Researcher: The site on this archaeal muconolactone isomerase domain-containing protein combines greasy strand and helix surfaces with charged side chains and exposed backbone. How can a small helical binder cover the grease while satisfying the polar groups?

The target sequence is MARFLILWRVDTMKVPESPEEQMTLSTKLMNMVKEDLKRGMLDWGGFVGGHVGYAIAEGTEQEIALALAKYSPYIKFKVNPVLSVSQVDEIMKAMSKA

The starting binder, 73 residues long, is SDDEDEETREMLAEILLAISTGKPTARSIKDFFRSLAKRRGITASELVDRLMDLDISLRDLLEAIPAVLARRA

The two are predicted to dock like this:
């Protein structure tokens, strides 16, 4: 069980070029985000002017990977584990022995 | 560039440290992204783009965290 920072970007090569089809896809993807928020995703945000944003979620790496799979192929993800303060402290102590 | 990559790694470390606690801050994480981007002279979208394009290993991240913490001390 860990917290993850999930970065996302729309893959423009995979989305339809028609504005009507783009709206249909956007609606589907946003409904999926809403369902993920109901099921425990901690946060989601997108930024004006870009097809990018972030999400914050907790789970195992396998649970996160499974949850993200449904957005394929339209959304690319980069998943970063969030370290606790105690984990950072332990790592810094270990690095000082090197 | 090596300098741009190092700056981007530091920004990632700042974001990860901001969300590492179990307690909310007075500012949303979205606002943290915007504030961080503004301090670095870029948009929040450009920040996320750089983070998405960053080739970072666990070792790179572990080296960036002490640097960020030292600057905040």
């Amino acid at each position: 069980m860990a917290r993850f920072l999930i970065l996302w970007r729309v893959d423009t090569m995979k989305v339809p070029e028609s504005p009507e089809e783009q709206m249909t896809l956007s609606t589907k993807l946003m409904n999926m985000v809403k369902e993920d928020l109901k099921r425990g995703m901690l946060d989601w945000g997108g930024f004006v002017g870009g097809h990018v944003g972030y999400a914050i979620a907790e789970g195992t790496e396998q649970e996160i990977a499974l949850a993200l799979a449904k957005y394929s192929p339209y959304i690319k993800f980069k998943v970063n584990p969030v370290l606790s303060v105690s984990q950072v402290d332990e790592i810094m102590k270990a690095m000082s022995k090197a | 560039s090596d300098d741009e990559d190092e700056e981007t790694r530091e920004m990632l470390a700042e974001i990860l440290l901001a969300i590492s606690t179990g307690k909310p801050t007075a500012r949303s994480i979205k606002d943290f992204f915007r504030s961080l981007a503004k301090r670095r002279g870029i948009t929040a979208s450009e920040l996320v783009d750089r983070l998405m394009d960053l080739d970072i290993s666990l070792r790179d991240l572990l080296e960036a965290i002490p640097a960020v913490l030292a600057r905040r001390a």

Modeller: We can follow that through mutations of the binder, comparing each mutant with the working design, the best so far. The structures are computed, not measured, as is every verdict on whether binding rises, falls or holds.

Researcher: What happens with alanine in place of Lys30?

Modeller: Predicted binding is about the same. In the second helix, the lysine hydrogen-bonds to the backbone of target Gly46 and lies against Phe47 and Tyr54. Alanine keeps only the Tyr54 contacts, including a backbone hydrogen bond. The long side chain seems dispensable, although new contacts from binder Ser20 and Pro24 may compensate. Lysine stays.

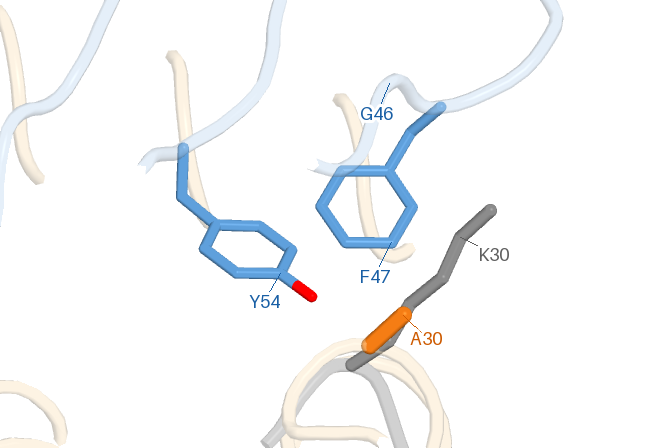
Alanine in place of Lys30 near target Gly46, Phe47 and Tyr54, with the old side chain gray, the new one orange and target residues blue. Each close-up shows one of several predicted models, with close polar atoms joined by dashes; the text counts only contacts that most of the models share.

Researcher: And aspartate in place of Met52?

Modeller: Predicted binding is much weaker. From the third helix, methionine reaches across target Leu7, Trp8, Arg9, Lys76 and Lys78, whereas the mutant has no reliable placement. Despite the positive charges nearby, this spot probably needs a long nonpolar side chain, and a short carboxylate is costly to bury.

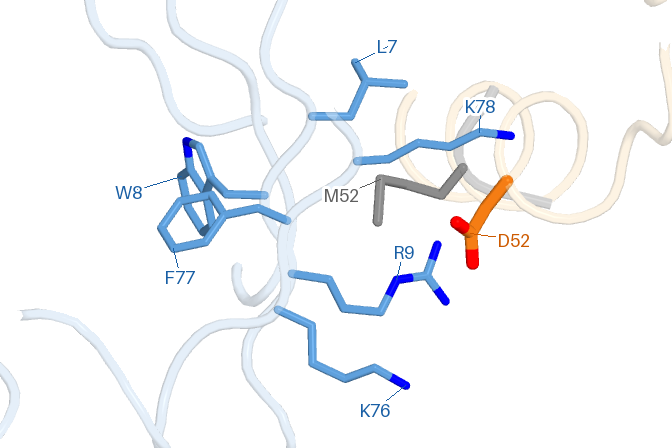
Aspartate in place of Met52, with target Leu7, Trp8, Arg9 and Lys76 to Lys78.

Researcher: Valine in place of Ile19?

Modeller: That leaves predicted binding essentially unchanged. This first-helix residue loses target Leu5 but still meets Arg3, Ile56 and Val82, so a smaller branched hydrophobe apparently suffices. Isoleucine is retained.

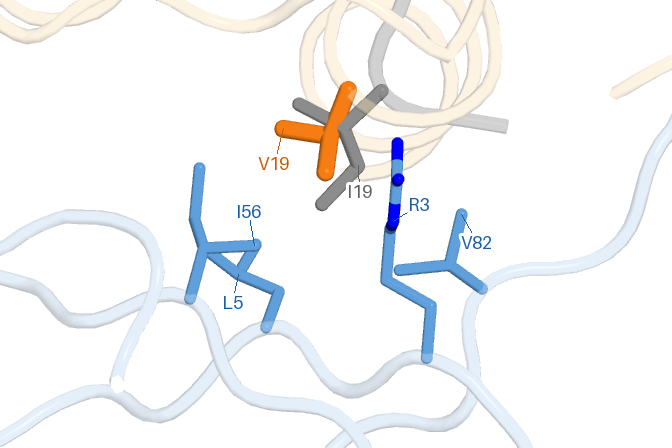
Valine in place of Ile19, with target Arg3, Leu5, Ile56 and Val82.

Researcher: What about alanine in place of Ser20, glutamine in place of Thr21 and asparagine in place of Asp49?

Modeller: Predicted binding is stronger, and this becomes the working design. In the first helix, position 20 only grazes the target around Val82 before and after, while position 21 gives up a faint contact with Arg3. In the third helix, Asn49 exchanges a salt bridge to target Arg9 for a neutral hydrogen bond and keeps the backbone one. Alanine may steady its helix, and an amide is cheaper to desolvate than a carboxylate, but no single mutation can be credited.

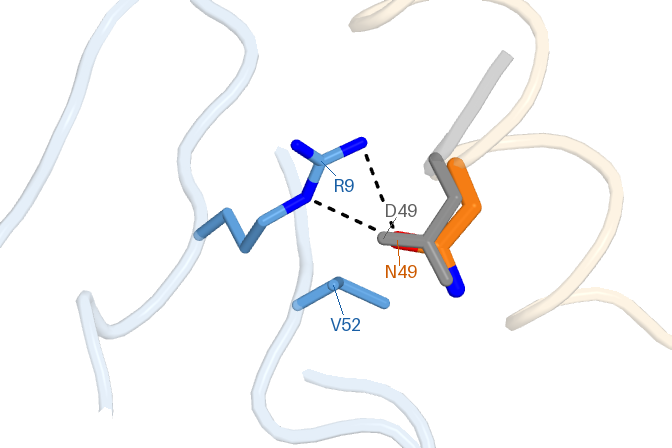
Asparagine in place of Asp49, with target Arg9 and Val52.

Researcher: Tyrosine in place of Phe33, alanine in place of Leu51 and proline in place of Met52?

Modeller: The result is far weaker predicted binding, with no dependable bound structure. Phe33, in the second helix, normally covers target Leu7, Phe47 and Tyr54. Leu51 also touches Leu7 and makes a backbone hydrogen bond with Lys78. Shrinking Leu51 and Met52 plausibly uncovers that strand surface, and proline may distort the third helix, though the effects cannot be separated.

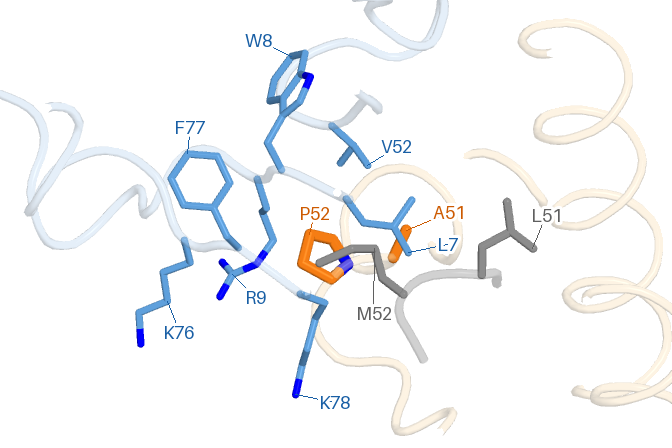
Proline in place of Met52 and alanine in place of Leu51, with target residues including Leu7, Arg9 and Lys78.

Researcher: Alanine in place of Leu17, glutamine in place of Lys30 and glutamate in place of Leu62?

Modeller: This mutant's predicted binding is weaker. Gln30 reproduces the lysine's contacts, and position 17 loses only a glancing touch on target Val85. In the fourth helix, Leu62 lies on target Val88, Ile91 and Met92, which glutamate leaves. A charge facing that greasy helix is a plausible cause, but it is not isolated.

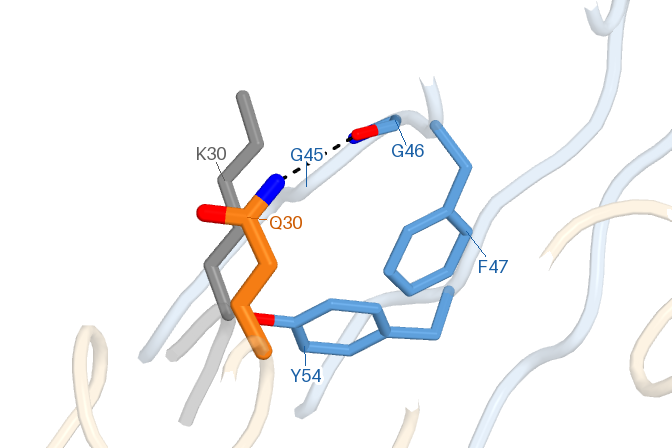
Glutamine in place of Lys30, with target Gly45, Gly46, Phe47 and Tyr54.

Researcher: Arginine in place of Leu51, tryptophan in place of Asp53 and valine in place of Ile65?

Modeller: Predicted binding becomes much weaker, and the binder's position is uncertain. Arginine puts a charge where leucine meets target Leu7, tryptophan cannot form Asp53's salt bridge with target Arg9, and valine shortens the side chain resting on target Val88. Any of these could contribute.

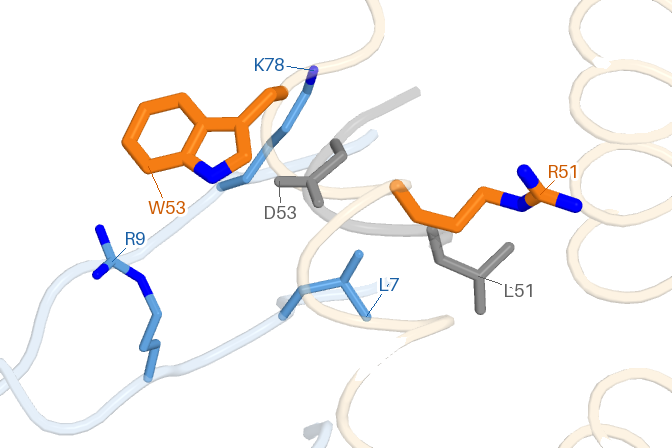
Tryptophan in place of Asp53 and arginine in place of Leu51, with target Leu7, Arg9 and Lys78.

Researcher: Glutamate in place of Phe33, with valine in place of both Ala44 and Asp53?

Modeller: Far weaker binding is predicted, without a trustworthy complex. An acid replaces the ring beside target Phe47 and Tyr54, the Arg9 salt bridge becomes impossible, and valine may crowd Phe47 where the third helix's Ala44 fits. The blame cannot be apportioned.

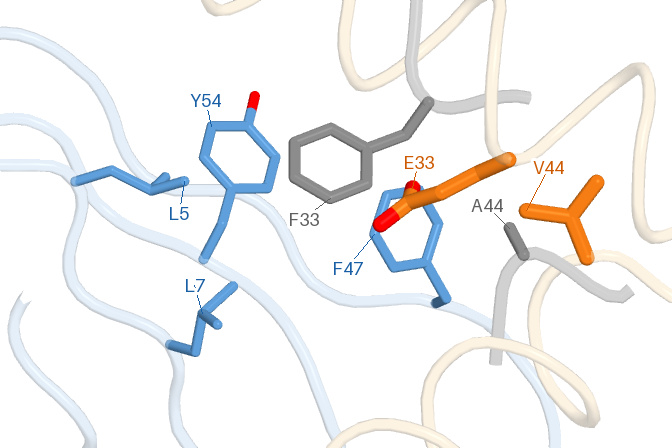
Glutamate in place of Phe33 and valine in place of Ala44, laid onto the earlier design's pose, with target Leu5, Leu7, Phe47 and Tyr54.

Researcher: Histidine in place of Ala44, arginine in place of Leu51 and lysine in place of Leu62?

Modeller: Predicted binding is again much weaker, and no convincing arrangement emerges. All these residues ordinarily face nonpolar target side chains, including Phe47, Leu7 and Ile91, so added bulk and charge probably suit them poorly.

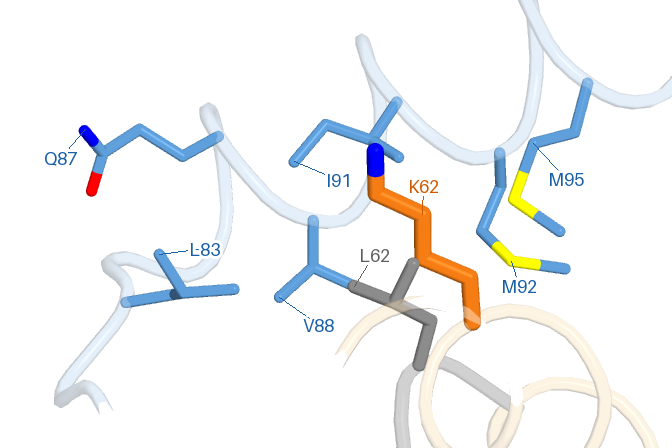
Lysine in place of Leu62, laid onto the earlier design's pose, with target residues including Val88, Ile91 and Met92.

Researcher: Isoleucine in place of Leu12, valine in place of Ala20 and glycine in place of Ala44?

Modeller: Predicted binding turns far weaker. Position 12 loses target Asn80 and Gly44 hardly reaches Phe47, although Val20 settles against Ser84 and Val85. Binder Ser45 and Arg59 also lose contacts. These changes seem modest for such a drop, and the poorer helix-forming tendency of all three replacements may contribute.

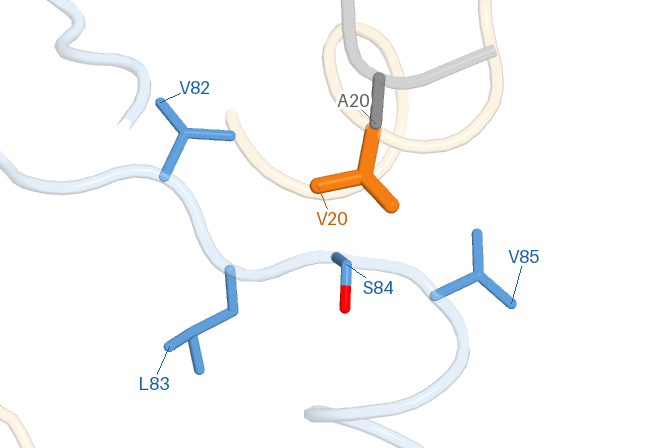
Valine in place of Ala20, with target Val82 to Val85.

Researcher: Tyrosine in place of both Ser45 and Ile65, with glutamate in place of Asp53?

Modeller: Little changes in predicted binding. Tyr45 trades hydrogen bonds to the backbone of target Val48 and Gly50 for contact with Val52. Glu53 preserves the Arg9 salt bridge, and Tyr65 still covers Val88. Each offers a plausible substitute interaction, but none is carried forward.

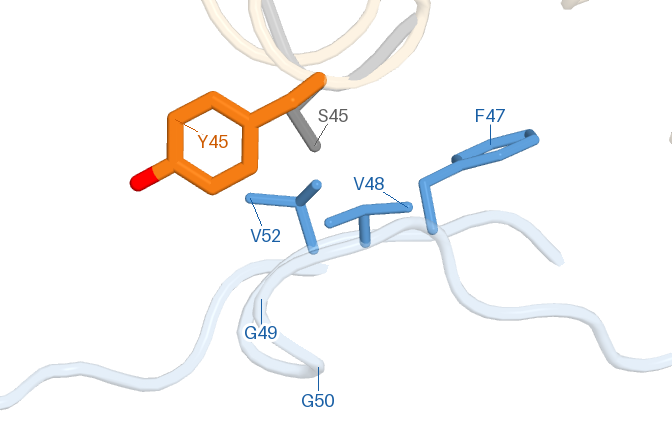
Tyrosine in place of Ser45, with target Phe47 to Gly50 and Val52.

Researcher: Glutamine in place of Leu62, alone?

Modeller: Predicted binding holds about level. Glutamine leaves the target's helix, while binder Ile65 moves from target Val88 to Leu83 and binder Leu69 picks up Ile91. The fourth helix seems able to resettle, so losing the leucine's contacts need not explain the earlier declines. Leucine remains.

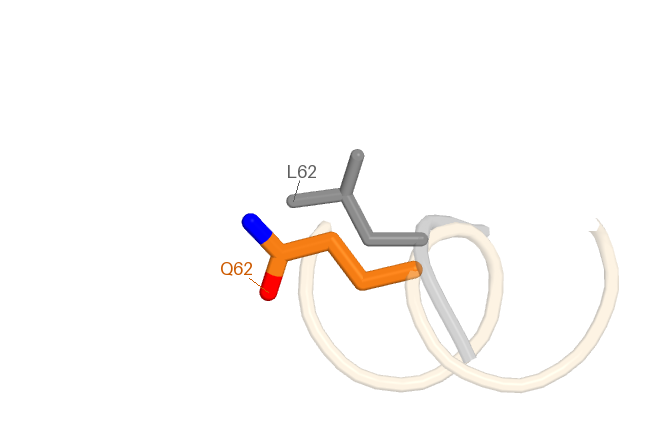
Glutamine in place of Leu62, with the old binder laid onto the new pose and no target residue close enough to draw.

Researcher: Leucine in place of both Ile19 and Phe33, with glycine in place of Ser45?

Modeller: Weaker binding is predicted. Leu19 loses target Arg3 and Ile56, Leu33 loses Leu7, and Gly45 cannot make the serine's hydrogen bonds. Despite some new contacts elsewhere, the combined loss of fit may be too much.

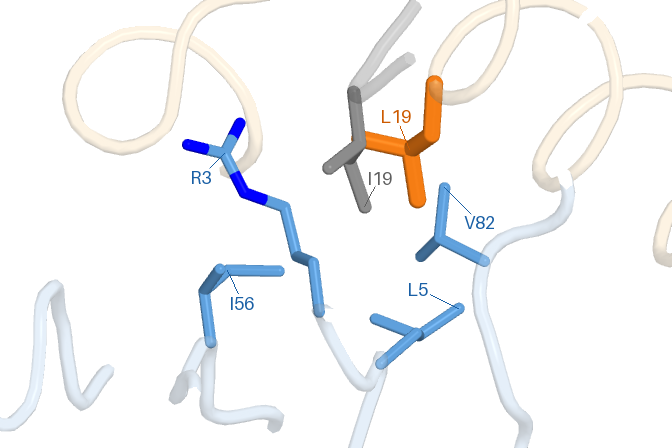
Leucine in place of Ile19, with target Arg3, Leu5, Ile56 and Val82.

Researcher: Leucine in place of Lys30, phenylalanine in place of Met52 and glutamine in place of Leu69?

Modeller: Here predicted binding is weaker. Phe52 keeps the methionine's partners and adds a backbone hydrogen bond with target Lys78, and Gln69 still touches Val85. Leu30 loses the bond to target Gly46, but alanine loses it without penalty. Binder Ser45 also releases target Gly50. The contacts offer no clear explanation.

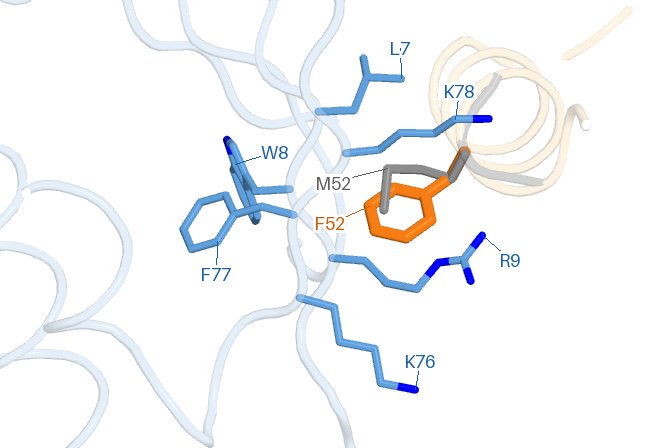
Phenylalanine in place of Met52, with target Leu7 to Arg9 and Lys76 to Lys78.

Researcher: Valine in place of Ile15?

Modeller: Predicted binding is comparable. Either side chain merely brushes target Leu5 from the first helix, so trimming it probably matters little. The working design stands.

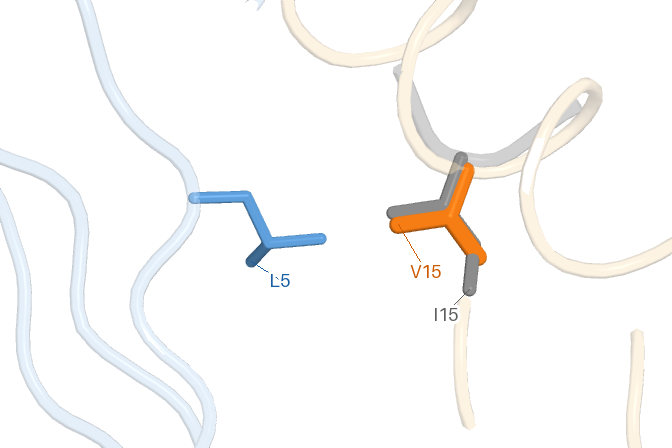
Valine in place of Ile15, with target Leu5.

Researcher: Alanine in place of Pro66?

Modeller: Predicted binding is stronger, and the mutation joins the working design. Proline touches target Val88, whereas alanine meets Met92; binder Leu16 meanwhile loses target Val82. Alanine restores a backbone amide hydrogen within the fourth helix, which may let it sit more comfortably against the target's helix.

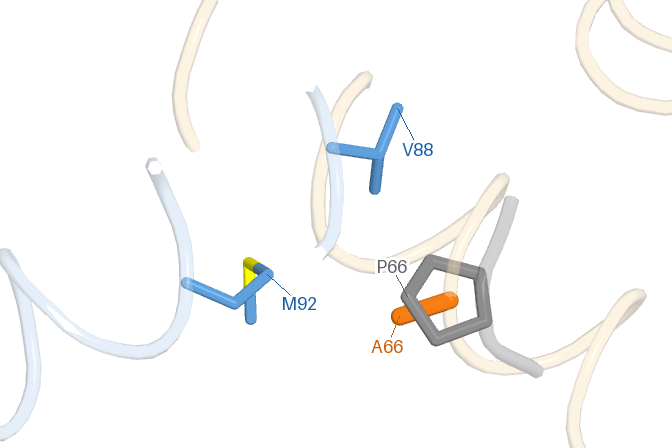
Alanine in place of Pro66, with target Val88 and Met92.

Researcher: Arginine in place of Glu63?

Modeller: There is no appreciable change in predicted binding. Glutamate only skims target Met92, and arginine makes no lasting contact, suggesting this fourth-helix position mostly faces solvent. Glutamate stays.

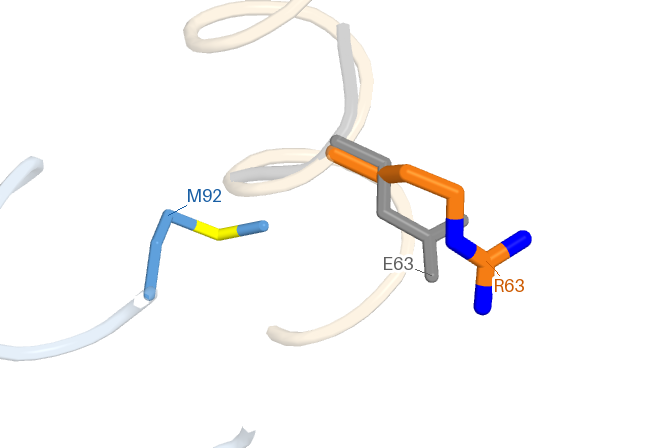
Arginine in place of Glu63, with target Met92.

Researcher: Methionine in place of Ile29?

Modeller: Predicted binding stays similar. Both side chains lie on target Tyr54 and Ile56 from the second helix, so either hydrophobic shape seems adequate. Isoleucine is kept.

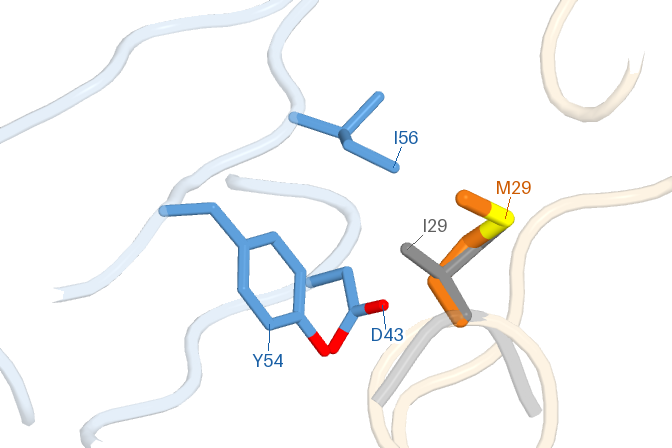
Methionine in place of Ile29, with target Asp43, Tyr54 and Ile56.

Researcher: Which design is best overall?

Modeller: The one carrying Ala20, Gln21, Asn49 and Ala66. Its predicted binding is stronger than the starting binder's, and its interface is modelled with confidence.

Its sequence is SDDEDEETREMLAEILLAIAQGKPTARSIKDFFRSLAKRRGITASELVNRLMDLDISLRDLLEAIAAVLARRA

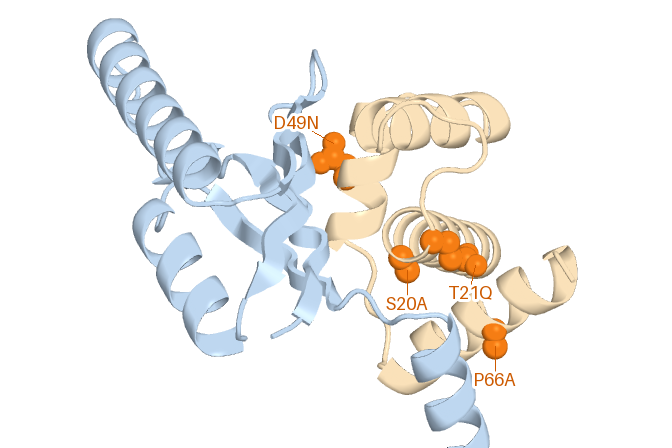
The whole final complex, with the target pale blue, the binder pale orange and side chains that differ from the start as orange spheres.

Researcher: What does this target want from a binder?

Modeller: The predictions favor nonpolar cover for its strands. The clearest case is binder Met52, a long, flexible side chain spanning the surface around target Leu7 and Lys78. Combined mutants also suggest keeping Leu51 hydrophobic, Phe33 aromatic and Ala44 small beside target Phe47. Binder positions 19 and 29 accept the conservative hydrophobic alternatives valine and methionine, respectively.

Near target Arg9, the favored design has a neutral hydrogen-bonding residue at binder position 49 and an acid at 53. Against the target's helix, the predictions prefer alanine to proline at binder position 66, while 62 and 63 have some latitude. Above all they argue against aspartate at 52 and, less certainly, against charges on other nonpolar contacts or glycine and proline within the contacting helices.